Refining a minibinder against a plasmid stabilization protein

The target, a plasmid stabilization protein from Gammaproteobacteria: MSTVQYSRTAIKGIQKLPANIADQFRTAFQEIADNRGNWNVKKLAGREGYRLRIGGYRGIYKIEGEQVMVLVLDVGPHGGIYK

The starting binder, a helical protein of 71 residues: SEKAELDRQLDVAEEVDQRYAASSPEASRLVTEFWSAAVDHLARPSAATRRQKNETFRRLNAYYRRMKGLQ

Here is the predicted structure of the unmutated complex.
Amino acid sequence: MSTVQYSRTAIKGIQKLPANIADQFRTAFQEIADNRGNWNVKKLAGREGYRLRIGGYRGIYKIEGEQVMVLVLDVGPHGGIYK
Amino acid sequence: SEKAELDRQLDVAEEVDQRYAASSPEASRLVTEFWSAAVDHLARPSAATRRQKNETFRRLNAYYRRMKGLQ
Repeated sequence: MSTVQYSRTAIKGIQKLPANIADQFRTAFQEIADNRGNWNVKKLAGREGYRLRIGGYRGIYKIEGEQVMVLVLDVGPHGGIYK
Repeated sequence: SEKAELDRQLDVAEEVDQRYAASSPEASRLVTEFWSAAVDHLARPSAATRRQKNETFRRLNAYYRRMKGLQ
């Protein structure tokens, strides 16, 4: 079983999302932790971690051991897009 | 409001995480279970997900109060 953990910042970000977008992120992170799915992810340049994109929203996460640690979920800098 | 309630619950969870989770598997489990249930409820709001969030918080909060009583 793989696990997904959320920082306080990430949970506060989820509170601001439409529920359907929050559900897509929740599903995506679990599938990423399970090595499943085909999500729009990229490794961050010059730092540890990854970026997951869903619609005009983005999530920053990293993998520590066998866990996915979700660090931030928010709307990106150009009308909700984070690069 | 439910948002304000979640904020208070998150404050408790963060304190347990910062003070105890690194050295206590029980604390770590309780925090992880609450965070997961909170996200489930935010993503799919229902009576069932609210109940699970509040149940996991109840267990987490009982741990927190126990640890504070030992100080």

The site combines a hydrophobic patch, formed by target Y6, I11 and I14, with charged residues around it. From the binder's first helix, L6 and L10 rest on target Q15 and I11, D7 forms a salt bridge with target K12, and D11 and E14 both pair with target R8. From the second helix, W35, V39 and L42 cover the patch, D40 pairs with target R26, and A43 sits against target A22 and D23. In the following loop, R44 pairs with target D23 and P45 rests on target A19.

All structures and outcomes here come from computation, and none from measurement. Each variant is made from the best design so far, called the current lead, and is compared with it. Mutations always refer to the binder.

The first variant, E14Q, basically leaves predicted binding where it is. Glutamine has the reach of glutamate without the charge, and the salt bridge to target R8 becomes a hydrogen bond with some packing. The charge appears dispensable, perhaps because binder D11 also pairs with that arginine. The starting design remains the lead.

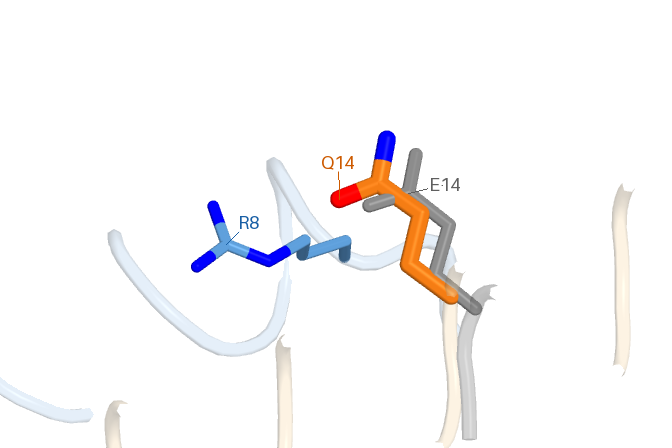
E14Q beside target R8, with the old side chain in gray, the new one in orange and target residues in blue. Here and below, any dashes link polar atoms that lie close in one sampled model; only those that persist from model to model count as bonds in the text.

For D7E, predicted affinity is down. The longer glutamate still forms a salt bridge with target K12, so the contacts do not explain the decline. Keeping a charge pair evidently does not guarantee an equivalent interface.

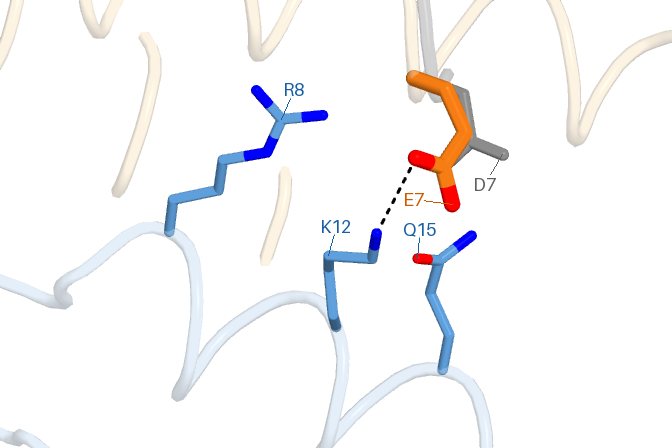
D7E with target R8, K12 and Q15.

Combining L6F, L42K and R44K brings a predicted decline from the current lead. Binder F6 adds packing on target I11, and K44 keeps the salt bridge to target D23. Binder K42 still lies along target I14 and Q15, reaches A22, and hydrogen bonds to the backbone of Q15 and L17. Placing a charge beside the hydrophobic patch may cost more than these contacts return, but the three effects cannot be separated.

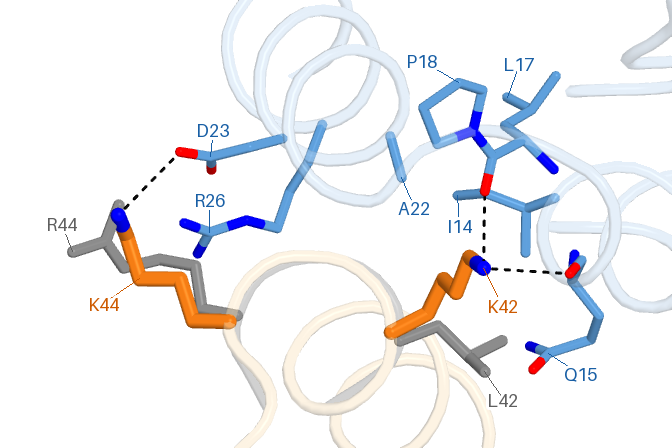
L42K and R44K with target I14, Q15, L17, A22, D23 and R26.

If D7F is applied, binding is expected to fall sharply. The variant has no reliable modelled position on the target, so its contacts cannot be read. A bulky, nonpolar ring cannot pair with target K12 as aspartate does, and probably suits this polar edge poorly.

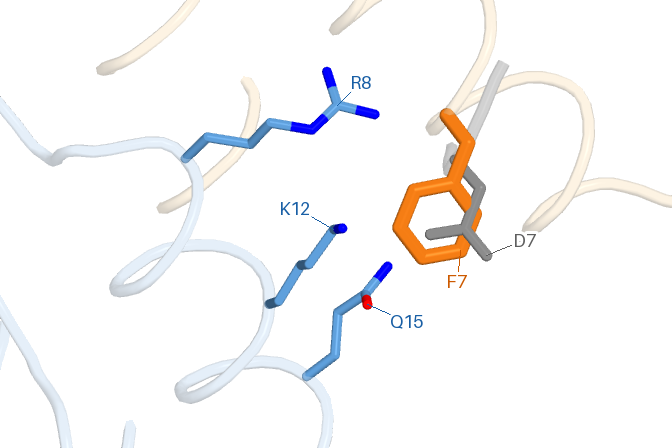
D7F with target R8, K12 and Q15.

T32L, D40Y and A43L, placed together in the second helix, shift predicted binding very unfavorably. No dependable complex emerges. In the lead, T32 only grazes target Q5, but D40 pairs with target R26 and A43 fits against target A22 and D23. Lost charge and added bulk are both plausible causes.

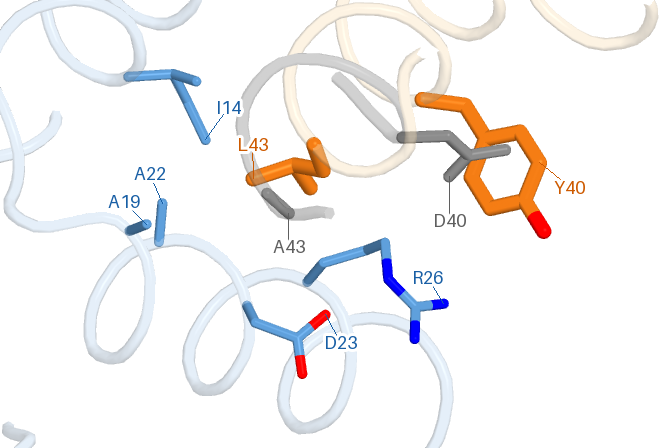
A43L and D40Y with target A22, D23 and R26.

The variant with D40F, A43L and P45E is predicted to be highly detrimental. Its placement is also uncertain. Like the previous variant, it removes the acid facing target R26 and enlarges position 43, and it also puts a charge where proline rests on target A19. The shared features are suspect, although neither variant isolates them.

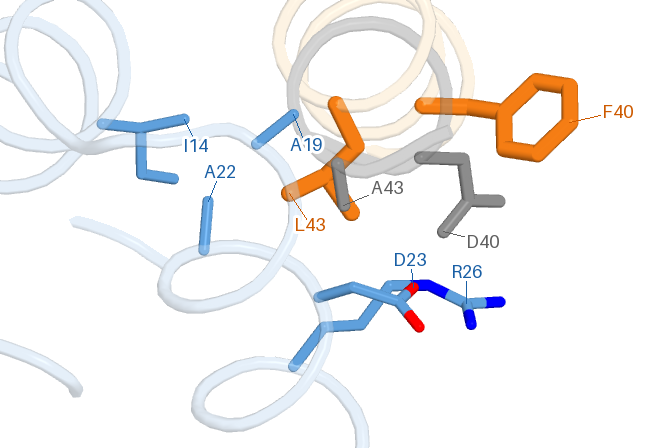
A43L and D40F with target A19, A22, D23 and R26.

D7S pushes predicted binding downward. Serine keeps a hydrogen bond to target K12 but gives up the salt bridge. Since glutamate also falls short, aspartate's combination of short reach and negative charge may be what suits this position.

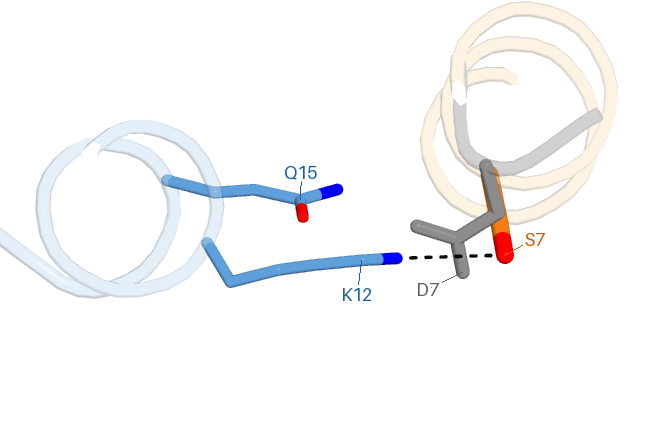
D7S with target K12 and Q15.

With A43R, computed affinity is far down. The binder no longer settles convincingly on the target. Arginine might seem a good partner for target D23, but the alanine lies directly against the target helix, with positively charged R26 nearby. Limited room would account for this result and would also fit both variants containing A43L.

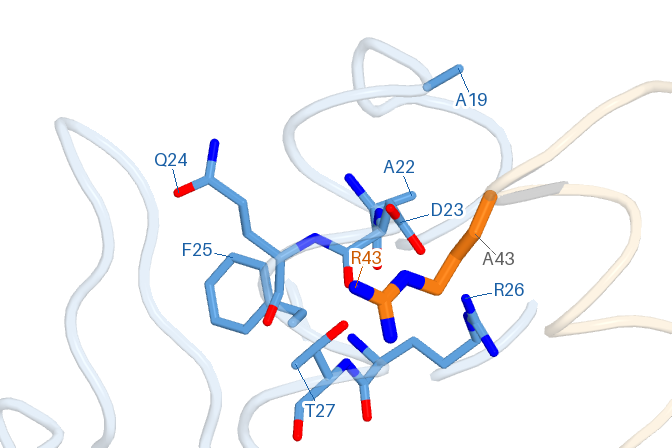
A43R, laid onto the earlier design's pose, with target A19, A22, D23 and R26.

W35Y, L42K and N54E together give a steep predicted decline from the current lead. The modelled complex is too uncertain to interpret. Binder N54, in the third helix, has no steady contact to lose, whereas W35 and L42 cover target I11 and I14. Making that cover more polar is a reasonable explanation, but no single mutation can be blamed.

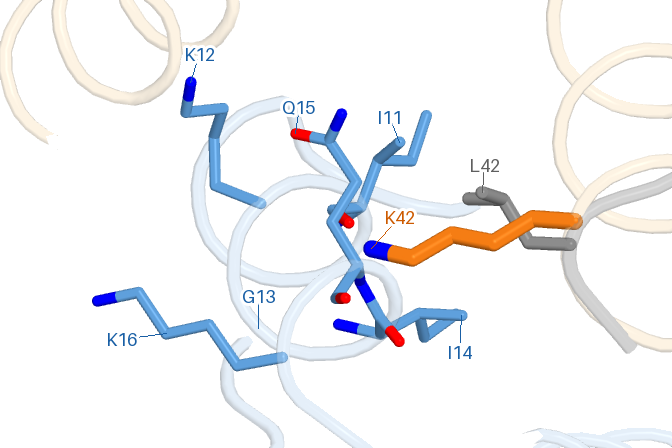
L42K, laid onto the earlier design's pose, with target I11, I14 and Q15.

If L6E, L10A and W35F are introduced, binding is expected to drop a long way. No trustworthy arrangement is found. Binder L10 and W35 both pack on target I11 in the lead, and both become smaller, while the leucine on target Q15 becomes an acid. The combined loss of nonpolar surface probably leaves too little to anchor the binder.

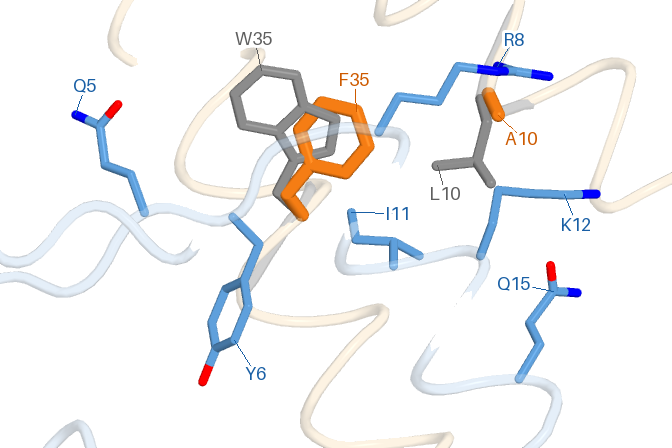
W35F and L10A, laid onto the earlier design's pose, with target Y6, R8, I11 and K12.

L10V shifts predicted binding unfavorably. The leucine packs on target I11 and has a backbone hydrogen bond to target R8, whereas valine only packs on R8. A new hydrogen bond from binder D7 to target Q15 does not make up the difference. Valine seems too short to reach the patch, and its branching close to the backbone also suits helices less well.

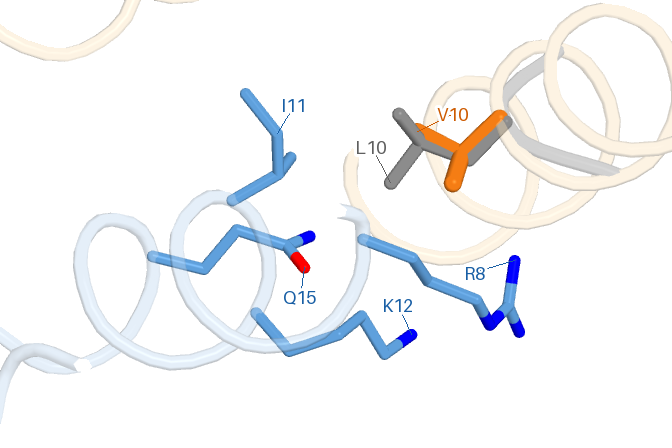
L10V with target R8, I11, K12 and Q15.

The prediction for D40E is strongly detrimental. Although the charge that pairs with target R26 is retained, the variant finds no secure binding position. The salt bridge may depend on aspartate's exact reach, though there are no contacts to confirm this. A chemically conservative mutation can still have a large effect.

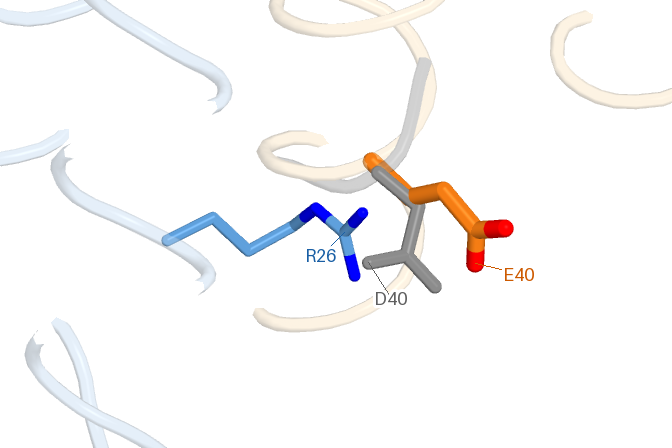
D40E with target R26.

Taken together, L10Y, D11T and E14M move predicted binding downward. Both acids facing target R8 are gone, and the binder adopts a different pose. Binder Y10 now packs on target R47 and I60 and hydrogen bonds to the backbone of E48. Binder M14 lies on target E48, K62 and L71, and T11 has no steady partner. These contacts belong to another surface, so they say little about fit at the original site.

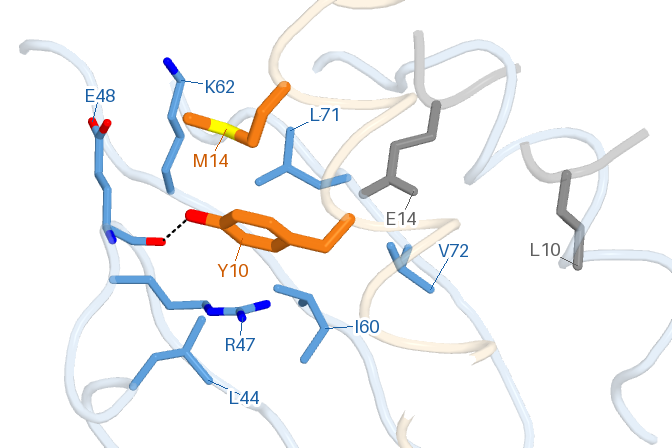
L10Y and E14M, with the old binder laid onto the new pose, near target R47, E48, I60, K62 and L71.

For E14Q, T32A and S36H combined, predicted affinity is up. Where S36 has no steady contact, histidine packs on target S2 and V4 and hydrogen bonds to S2 and the backbone of V4. Its ring offers both a flat surface and polar nitrogens, a good match for an exposed loop. Binder Q14 packs on target R8, and A32 loses the faint contact with target Q5. Binder L10 gains packing on target K12, although the like-charged binder K3 also comes near that lysine.

E14Q alone makes little difference, so H36 is a plausible source of the gain, but it is not isolated here. All three mutations are carried forward in the new lead.

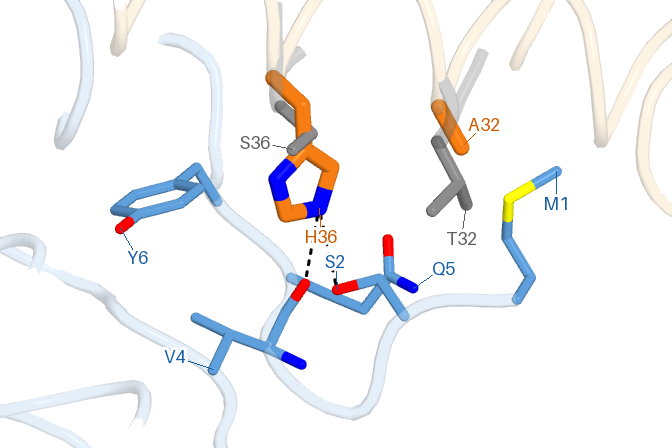
S36H and T32A with target S2, V4, Q5 and Y6.

D7T produces a large predicted decline from this lead. Threonine loses the salt bridge to target K12 and only brushes target Q15. Binder L10 no longer packs on K12, and relieving the close approach of binder K3 to that lysine does not compensate. The result again suggests a preference for a short acid.

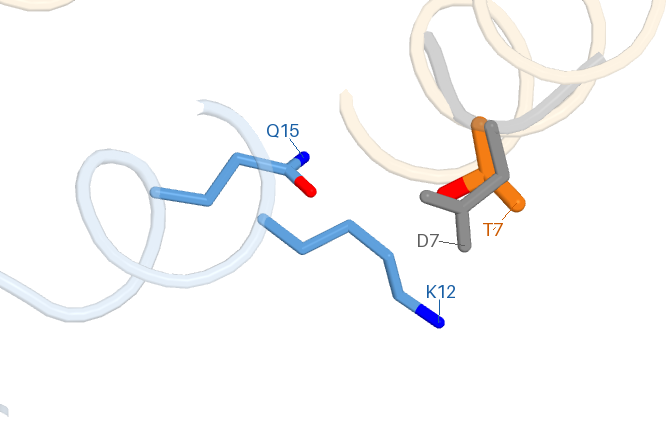
D7T with target K12 and Q15.

If R44G is applied, binding is expected to weaken greatly. Arginine packs on target D23 and forms a salt bridge with it, whereas glycine makes no steady contact and may loosen the loop. That pairing appears to outweigh any repulsion between binder R44 and target R26.

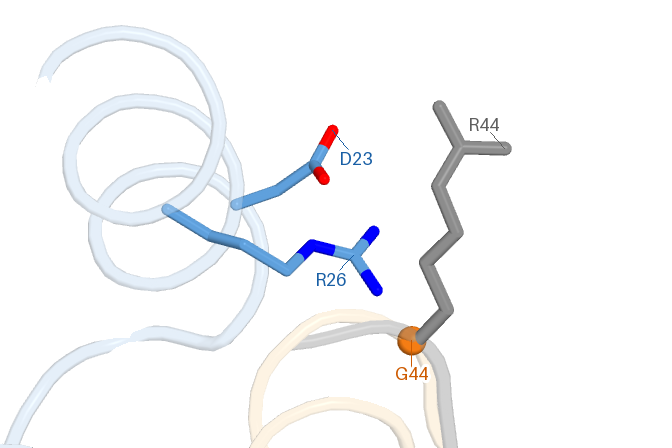
R44G with target D23 and R26.

H36N, placed in the current lead, lowers predicted binding. Asparagine makes only glancing contact with target V4 and Y6, and the hydrogen bonds to S2 and V4 disappear, as does the packing of binder L10 on target K12. This single mutation supports a role for the histidine, since a smaller polar group does not substitute for it.

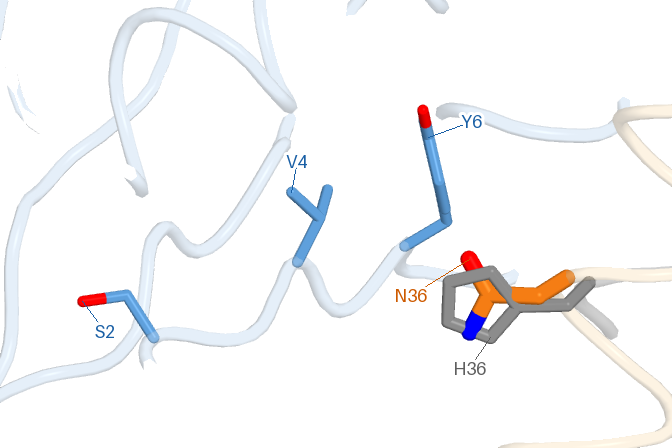
H36N with target S2, V4 and Y6.

The prediction for E33D is strongly beneficial. Neither residue makes steady contact with the target from this position in the second helix. Nearby, however, binder W35 gains packing on target S7, and H36 on target Y6. The shorter acid may let the helix sit closer to the target's N-terminal loop, though direct contacts do not explain so large a gain. E33D is carried forward.

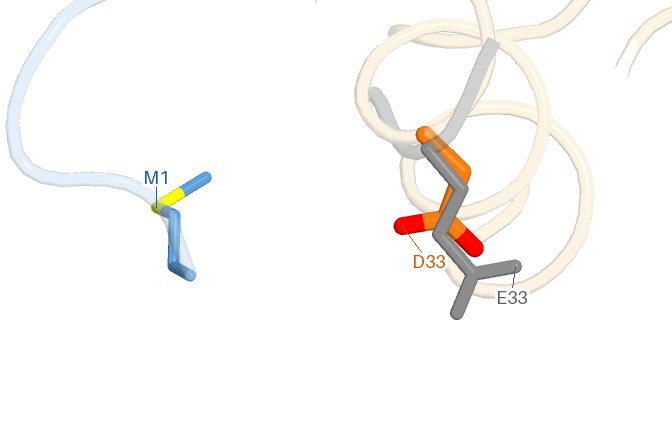
E33D with target M1.

L6V, D7N and D11N together push predicted binding far downward. Binder V6 still packs on target Q15, and N7 hydrogen bonds to it, whereas D7 in this lead only skims target K12 and Q15. Binder N11 loses the salt bridge to target R8, although Q14 gains a hydrogen bond there. Binder L10 also loses its packing on R8, and W35 its packing and hydrogen bond with target Y6. Removing the last acid paired with R8 is a likely cause, but the three mutations are not tested separately.

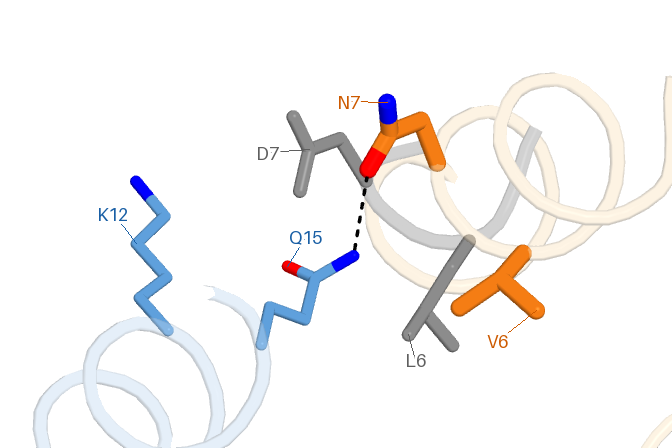
D7N and L6V with target K12 and Q15.

The best design overall carries E14Q, T32A, E33D and S36H. It has a confidently modelled interface and is predicted to bind far better than the starting design.

Its sequence: SEKAELDRQLDVAQEVDQRYAASSPEASRLVADFWHAAVDHLARPSAATRRQKNETFRRLNAYYRRMKGLQ

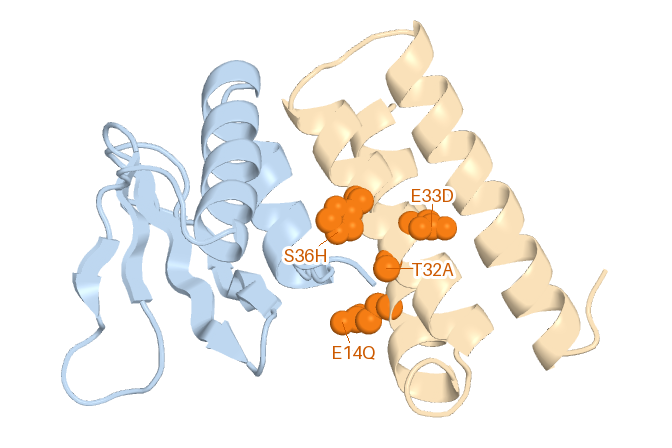
The final complex, with the target in pale blue, the binder in pale orange and side chains that differ from the start as orange spheres.

Against this target, the predictions favor a nonpolar center, with binder L10, W35, V39 and L42 covering target Y6, I11 and I14, and L6 and P45 resting on target Q15 and A19. Around it they favor complementary charges: binder D11 for target R8, D40 for target R26, and R44 for target D23. Histidine at binder position 36 extends the interface onto the target's N-terminal loop. Aspartate is preferred at 33, seemingly indirectly, and at 7, although its salt bridge does not persist in the final model. Position 14 tolerates a neutral glutamine.

The predictions disfavor lengthening the aspartates at 7 and 40, shortening L10, enlarging A43 and removing the side chain at 44. They also caution against replacing W35, placing a charge at 42 and leaving target R8 without an acidic partner, although those warnings rest only on combined mutations.